# Side-chain swaps in a minibinder against a Chloroflexota cupin

The site on this cupin type-2 domain-containing protein from Chloroflexota is built from β-strands and loops that mix aromatic, aliphatic and charged side chains. A binder must cover nonpolar surface there without stranding polar groups away from water. All structures and binding outcomes below are computational predictions, and none comes from an assay.

Target sequence: MFIIRESPGTTSRPHWHHDFDEWWYIAQGKLSFAVGEESTKIQAREGDIVFVPRGFRHSITTANGEDSLRLPVTTVESAHVYMDGDDSAPPPRI

Starting binder sequence: EKLYALILRLDDDIAVEAESDDGNLFYIVARKKDELKELVKRLRKLAKEMLKGPPDEETYREIYELAQEIFDEALKNSSGEIEEVEEED

Structure prediction before any mutation:
Amino acid sequence: MFIIRESPGTTSRPHWHHDFDEWWYIAQGKLSFAVGEESTKIQAREGDIVFVPRGFRHSITTANGEDSLRLPVTTVESAHVYMDGDDSAPPPRI
Amino acid sequence: EKLYALILRLDDDIAVEAESDDGNLFYIVARKKDELKELVKRLRKLAKEMLKGPPDEETYREIYELAQEIFDEALKNSSGEIEEVEEED
């Protein structure tokens, strides 16, 4: 249902989910996924599938070059999104 | 051991990067099988069709179901083989 397009240099707001795992198909561009508290970096490119387990904070940066296109895939479209500064949020996993 | 984060790359042998709770890096090498390779080819084809025009609900659902099946097969086909490596391949 949704395709996310972002321009080079854009970094998504860090967030996590507790009720489902999330993964993306990279349809265009190059992206850096920062995952977890230590910000493990995953470099993804067109054709890759990236998976992040529930509870892990992640943010996504579009690398230099063309716009990125990614298809987020989840079992729940109305799942809760937790962000830094949300006092009611359960803590992210490390 | 629960996987920390994964990437599946179709151009080479499928490699799954994992990090343990103590920070050690492991590669889980999923043995590529014809079934997995075919599923990945179908997924890439459908995704490219969505880039040509507006995605419809059926195409999105097919991509979702294929991606889920690919992850399930990759984990099953890893056979629990975990290799400790000093650097990325």
């Amino acid at each position: 249902m949704f395709i996310i397009r972002e321009s080079p240099g854009t970094t998504s707001r860090p967030h996590w989910h507790h009720d489902f795992d999330e993964w993306w198909y990279i349809a265009q561009g190059k992206l850096s996924f920062a995952v977890g508290e230590e910000s493990t970096k995953i470099q993804a490119r067109e054709g890759d599938i990236v998976f992040v387990p529930r509870g892990f904070r992640h943010s996504i940066t579009t690398a230099n070059g063309e716009d990125s296109l990614r298809l987020p895939v989840t079992t729940v479209e109305s799942a809760h999104v937790y962000m830094d500064g949300d006092d009611s949020a359960p803590p992210p996993r490390i | 051991e629960k996987l920390y984060a994964l990437i599946l790359r179709l151009d080479d042998d499928i490699a799954v990067e994992a990090e343990s709770d103590d920070g050690n890096l492991f590669y889980i090498v999923a043995r590529k099988k014809d079934e997995l390779k075919e599923l990945v080819k179908r997924l890439r084809k459908l995704a490219k069709e969505m880039l040509k025009g507006p995605p419809d609900e059926e195409t999105y659902r097919e991509i979702y179901e294929l991606a889920q099946e690919i992850f399930d097969e990759a984990l099953k086909n890893s056979s629990g083989e975990i290799e400790e490596v000093e650097e990325e391949d």

The 89-residue starting design has no reliably modelled pose on the target. Every swap is made in the binder, and each mutant is compared with the best design so far.

## Ile7→His + Glu19→Gln + Lys48→Arg + Ala67→Asp

This mutant is predicted to bind worse than the start. Its swaps fall in strand 1, strand 2, helix 1 and helix 2, respectively. Neither design docks convincingly, so contacts cannot explain the decline.

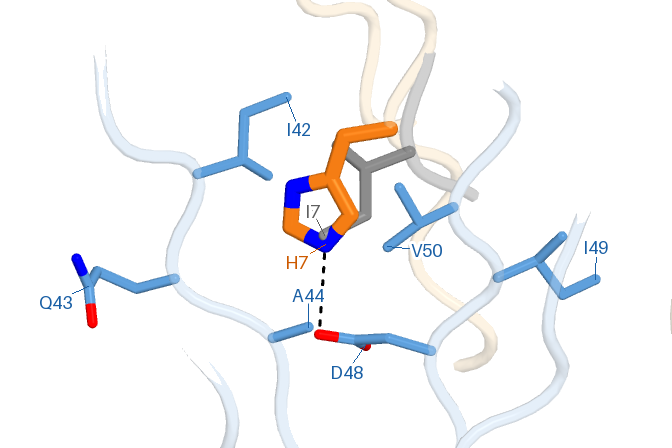
Ile7→His near target Ile42, Asp48 and Val50, with the old side chain gray, the new one orange and target residues blue. The close-ups each come from a single predicted structure, whose polar contacts are dashed; the text follows the consensus of the predictions, so the two can differ.

## Leu3→Arg + Leu6→Phe + Glu17→Val + Val40→Ala

Computed binding goes up sharply, and all four swaps are carried forward. A well-defined pose now appears. Phe6, in strand 1, rests against target Trp23 and Phe51 and forms a backbone hydrogen bond with the latter. Val17, in strand 2, meets target Ile42.

The loop residue Arg3 lies against target Pro53, Phe56 and Arg93, despite the nearby positive charges of Arg54 and Arg93. Ala40, in helix 1, makes no lasting contact. Better matching of nonpolar surfaces is a plausible cause, but no single swap can take the credit.

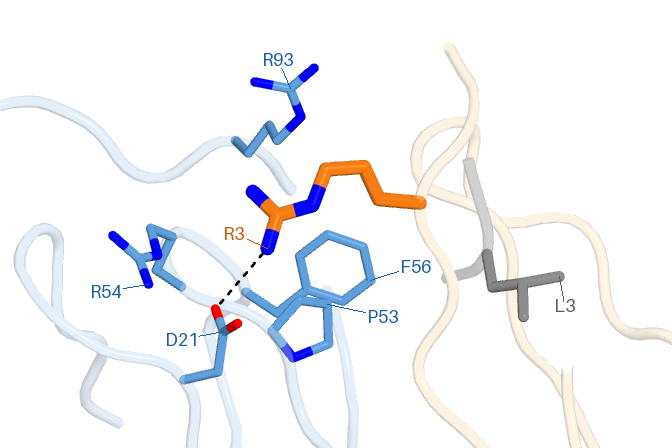
Leu3→Arg beside target Pro53, Arg54, Phe56 and Arg93.

## Ile7→Met + Lys48→Gly + Glu57→Trp + Glu88→Gln

Computed binding stays about level, and the swaps are not kept. Met7 retains isoleucine's contacts with target Ile42, Asp48 and Val50 but loses Gln43 and Ala44. Gly48 gives up a faint contact with target Tyr25, Trp57 in helix 2 only grazes target Thr75 where glutamate packed, and loop position 88 stays off the interface. Small losses may be offset by new packing from binder Glu19 and Leu51.

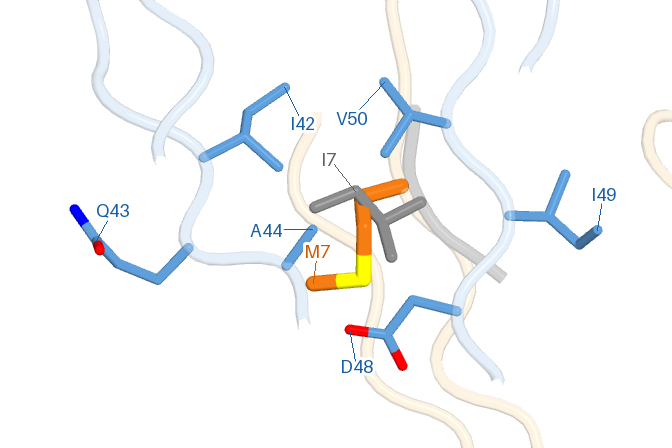
Ile7→Met among target Ile42, Gln43, Ala44, Asp48 and Val50.

## Arg9→Lys

The mutant is predicted to bind much worse. Arg9, in strand 1, forms a salt bridge with target Asp48, hydrogen-bonds to the backbone of Gln43 and packs against Arg45 and Asp48. With lysine, no dependable pose remains. The charge is unchanged, which suggests that arginine's flat guanidinium group, with its several hydrogen-bond donors, is what suits this spot.

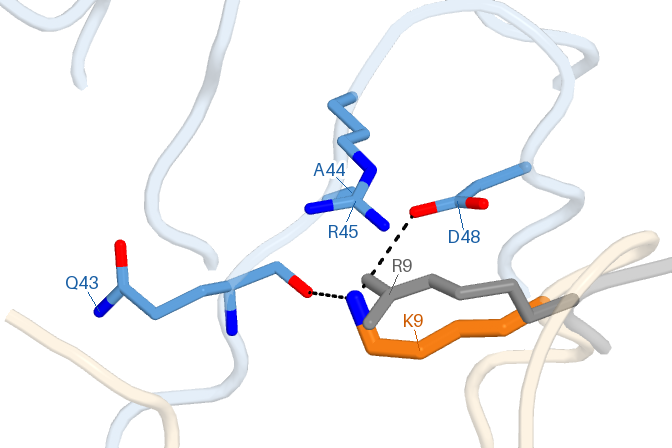
Arg9→Lys beside target Gln43, Arg45 and Asp48.

## Phe71→Leu

Computed binding goes down. Neither side chain at this helix 2 position touches the target steadily, so the effect is presumably indirect, perhaps through the binder's own packing. Elsewhere, binder Ile63 loses target Val73 while binder Glu19 gains target Ile94.

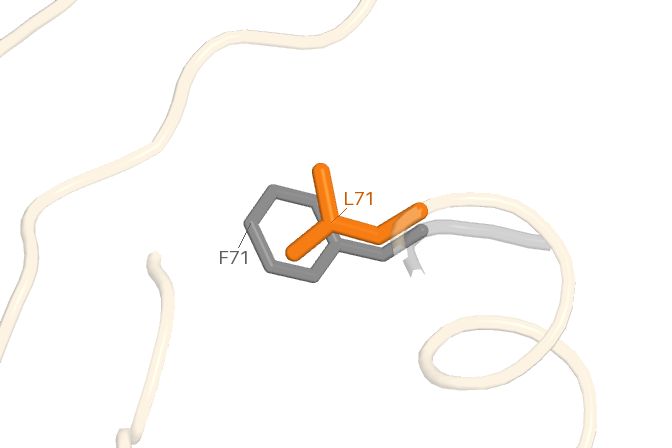
Phe71→Leu, with the old binder laid onto the new pose and no target residue close enough to draw.

## Ala67→Leu

This swap is predicted to bind worse. Both residues pack from helix 2 against target Trp23, but leucine's bulk may shift the binder. Binder Ile7 loses target Gln43, Glu19 loses target Val35, and Asp21 loses its salt bridge to target Arg93. A new bridge from binder Asp12 to target Arg45 apparently does not compensate.

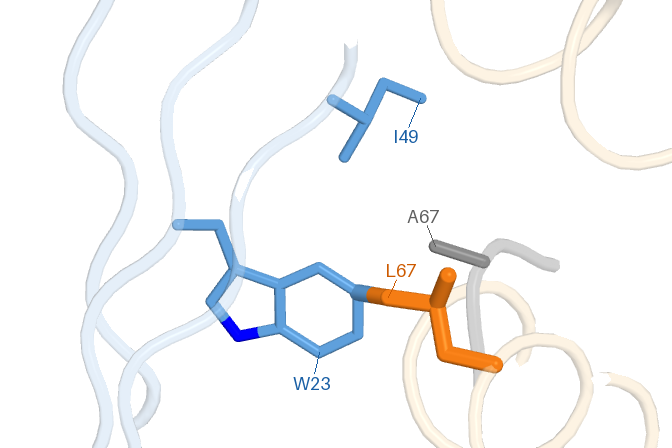
Ala67→Leu beside target Trp23 and Ile49.

## Arg9→Lys + Pro55→Ile

Computed binding falls steeply. The model cannot place this mutant with confidence, so Arg9's network around target Asp48 is gone. Pro55, in a loop, had no stable target contact, and the lysine swap alone is enough to produce such a fall.

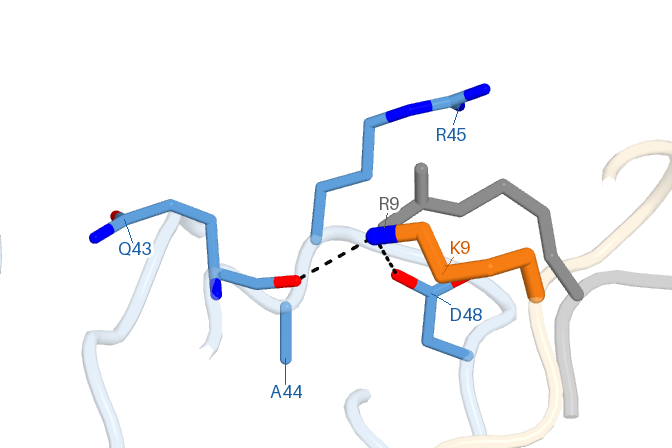
Arg9→Lys beside target Gln43, Ala44, Arg45 and Asp48.

## Tyr64→Ile

The mutant is predicted to bind far better and becomes the best design so far. Tyr64, in helix 2, packed on target Trp23 and hydrogen-bonded to target Asp21. Isoleucine gives up that bond, keeps Trp23 and adds Val73, while binder Leu51 settles against target Tyr25. A compact aliphatic side chain seems to fit this nonpolar patch well enough to outweigh the lost hydrogen bond.

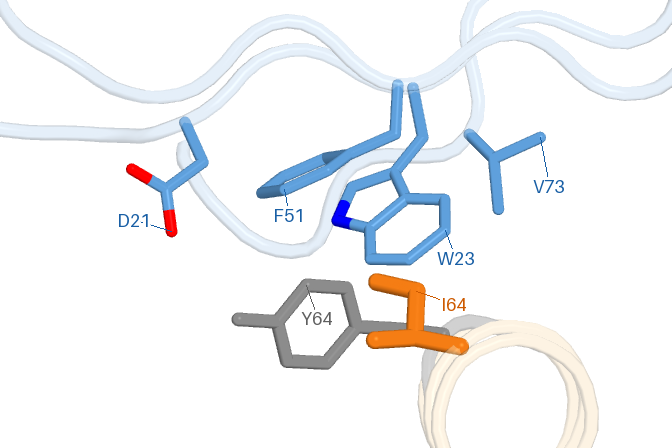
Tyr64→Ile among target Asp21, Trp23, Phe51 and Val73.

## Ala67→Leu, with Ile64 present

Computed binding goes down by a wide margin. Leu67 reaches target Ile49 as well as Trp23, but binder Ile64 loses Trp23, Leu51 loses target Tyr25 and Ile7 loses target Gln43. The larger side chain appears to gain its contact at the expense of others.

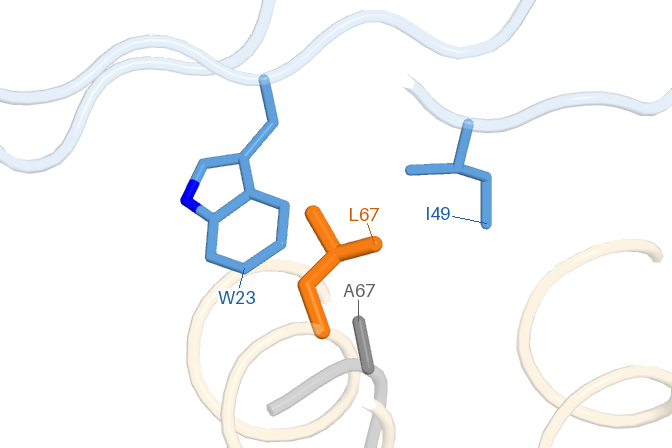
Ala67→Leu next to target Trp23 and Ile49.

## Arg9→Lys, with Ile64 present

This mutant is predicted to bind far worse. Here a pose survives, and lysine keeps both the salt bridge to target Asp48 and the hydrogen bond to the Gln43 backbone. It lacks arginine's packing on Arg45 and Asp48, however, and binder Asp21 loses its bridge to target Arg93. Side-chain shape therefore seems to matter beyond the polar bonds.

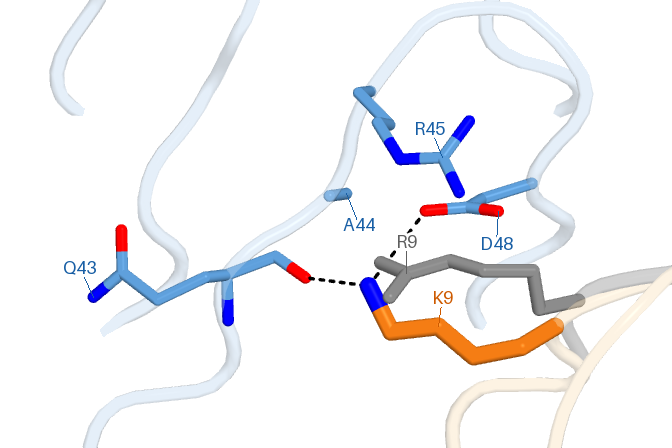
Arg9→Lys facing target Gln43, Arg45 and Asp48.

## Leu10→Thr + Lys33→Ser

Computed binding drops heavily. Leu10, in strand 1, only brushed target Ile49, whereas threonine hydrogen-bonds to the backbone of target Gly47. Loop position 33 stays clear of the target. Binder Asp21 loses target Phe56 and its bridge to Arg93, so the new bond may come with a shifted pose, though the two swaps cannot be separated.

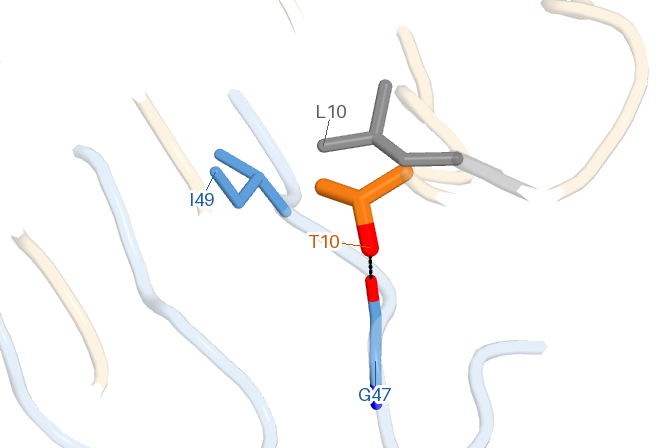
Leu10→Thr beside target Gly47 and Ile49.

## Tyr4→Leu

The swap is predicted to bind much worse. Tyr4, in strand 1, lightly touches target Phe51, Pro53 and Phe56, and leucine keeps only the first two. Its binder neighbours lose more: Arg3 leaves target Phe56, Phe6 leaves Trp23 and Ile7 leaves Val50. The ring may help hold the strand in position.

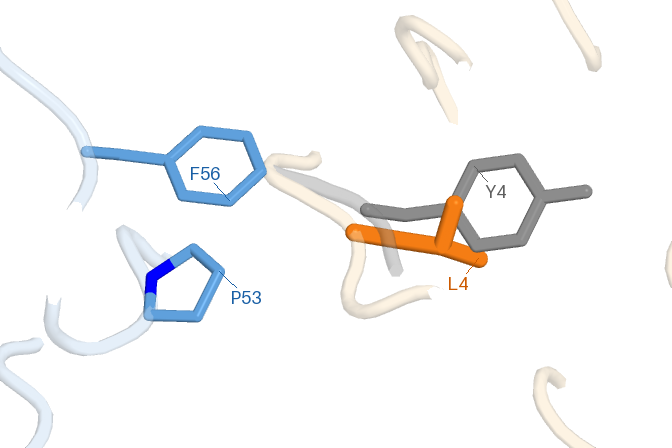
Tyr4→Leu near target Pro53 and Phe56.

## Arg9→Lys + Pro55→Ile, with Ile64 present

Computed binding goes down sharply, and no credible pose is found. Arg9's interactions disappear along with Pro55's slight contact with target Met1. Lysine alone kept a pose in this background, so Ile55 may add to the disruption.

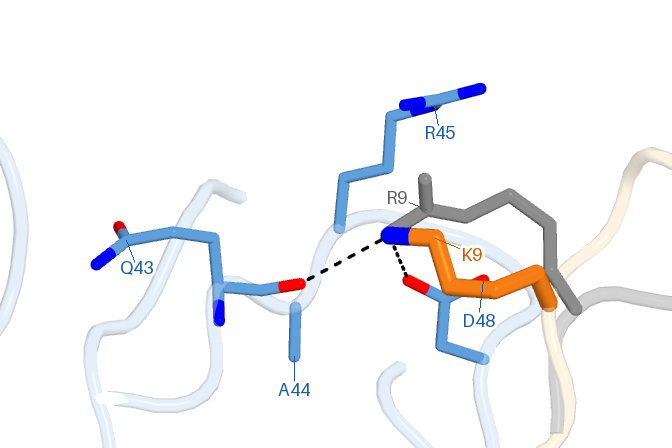
Arg9→Lys near target Gln43, Arg45 and Asp48.

## Leu51→Val + Pro55→Ile

The pair is predicted to bind worse. In helix 1, Val51 trades leucine's contact with target Tyr25 for Ala27 and Gln28. Ile55 packs on target Met1 and Ile3, while binder Ile63 loses target Val73. Removing proline may loosen the loop between the helices, but neither swap is isolated.

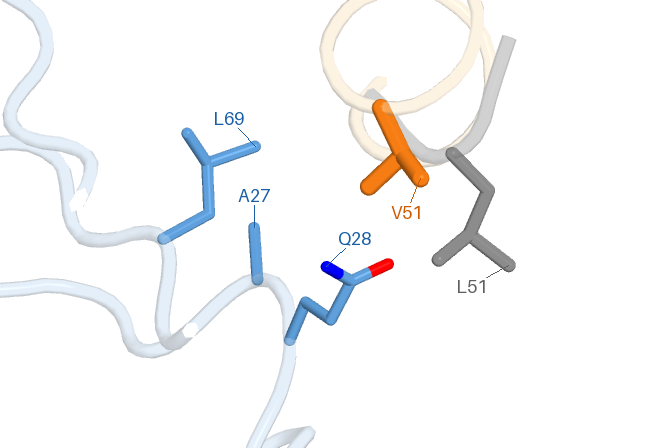
Leu51→Val near target Ala27, Gln28 and Leu69, with the old binder laid onto the new pose.

## Leu51→Val + Tyr60→Ser

Computed binding goes up, and both swaps are kept. Tyr60, in helix 2, lay across target Met1, Val73, Thr74 and Thr75. Serine keeps only Val73 but hydrogen-bonds to its backbone. Val51 just skims target Tyr25, Ala27 and Leu71, and binder Met50 now packs on Tyr25. The smaller side chains may let the helices sit closer, though their separate contributions are unknown.

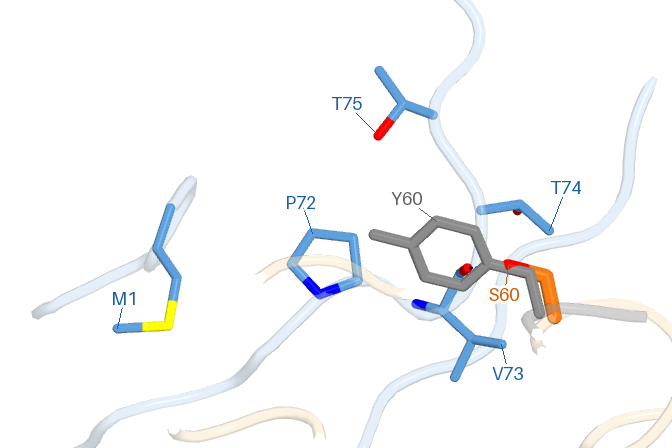
Tyr60→Ser beside target Met1, Val73, Thr74 and Thr75.

## Ala67→Leu, with Val51, Ser60 and Ile64 present

This mutant is predicted to bind far worse. Leu67 still touches target Trp23, and binder Met50 and Ile63 join it there. However, binder Phe6 loses Trp23, Met50 loses target Tyr25 and Ile7 loses target Gln43. As in the other backgrounds, extra bulk seems to disturb strand 1.

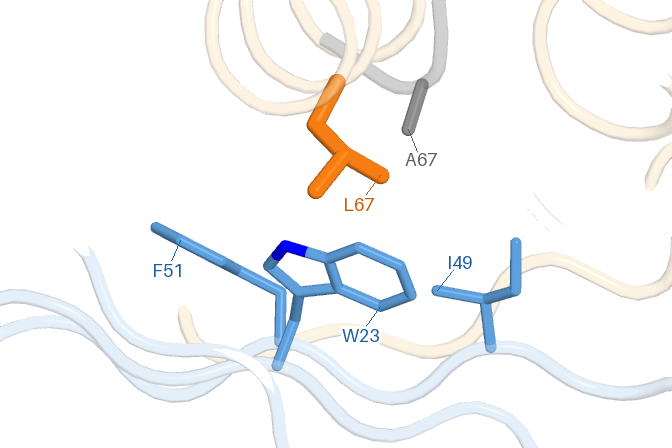
Ala67→Leu among target Trp23, Ile49 and Phe51.

## The final design

The overall best design carries Leu3→Arg + Leu6→Phe + Glu17→Val + Val40→Ala + Leu51→Val + Tyr60→Ser + Tyr64→Ile. It has a confidently modelled interface and is predicted to bind far better than the start.

Final binder sequence: EKRYAFILRLDDDIAVVAESDDGNLFYIVARKKDELKELAKRLRKLAKEMVKGPPDEETSREIIELAQEIFDEALKNSSGEIEEVEEED

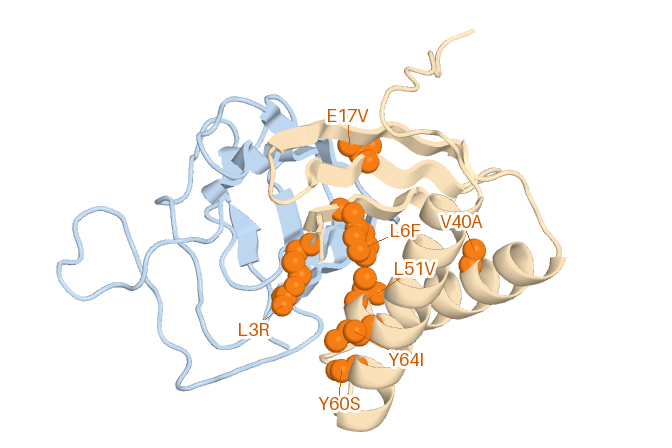
The final complex, with the target pale blue, the binder pale orange and side chains that differ from the start as orange spheres.

## What this target wants from a binder

The predictions favor a strand that pairs with the target's backbone, through binder Phe6 to target Phe51 and binder Leu8 to target Ile49. Along it they favor aromatic residues at positions 4 and 6, a nonpolar residue at 7 against target Ile42 and Val50, and arginine at 9 facing target Asp48. Binder Val17 covers target Ile42, while binder Asp11 and Asp21 form salt bridges with target Arg45 and Arg93, respectively.

On the helices, the predictions favor compact side chains: isoleucine at 64 between target Trp23 and Val73, alanine at 67 against Trp23 and, as a pair, valine at 51 and serine at 60. Binder Met50 and Ile63 complete the packing around target Tyr25 and Val73.

They disfavor lysine at 9, leucine at 67, and leucine in place of Tyr4 or Phe71, even though those two rings make little or no target contact. Every mutant that replaces Pro55 also fares worse, although always alongside another swap. An added contact is a poor guide if the rest of the interface shifts to accommodate it.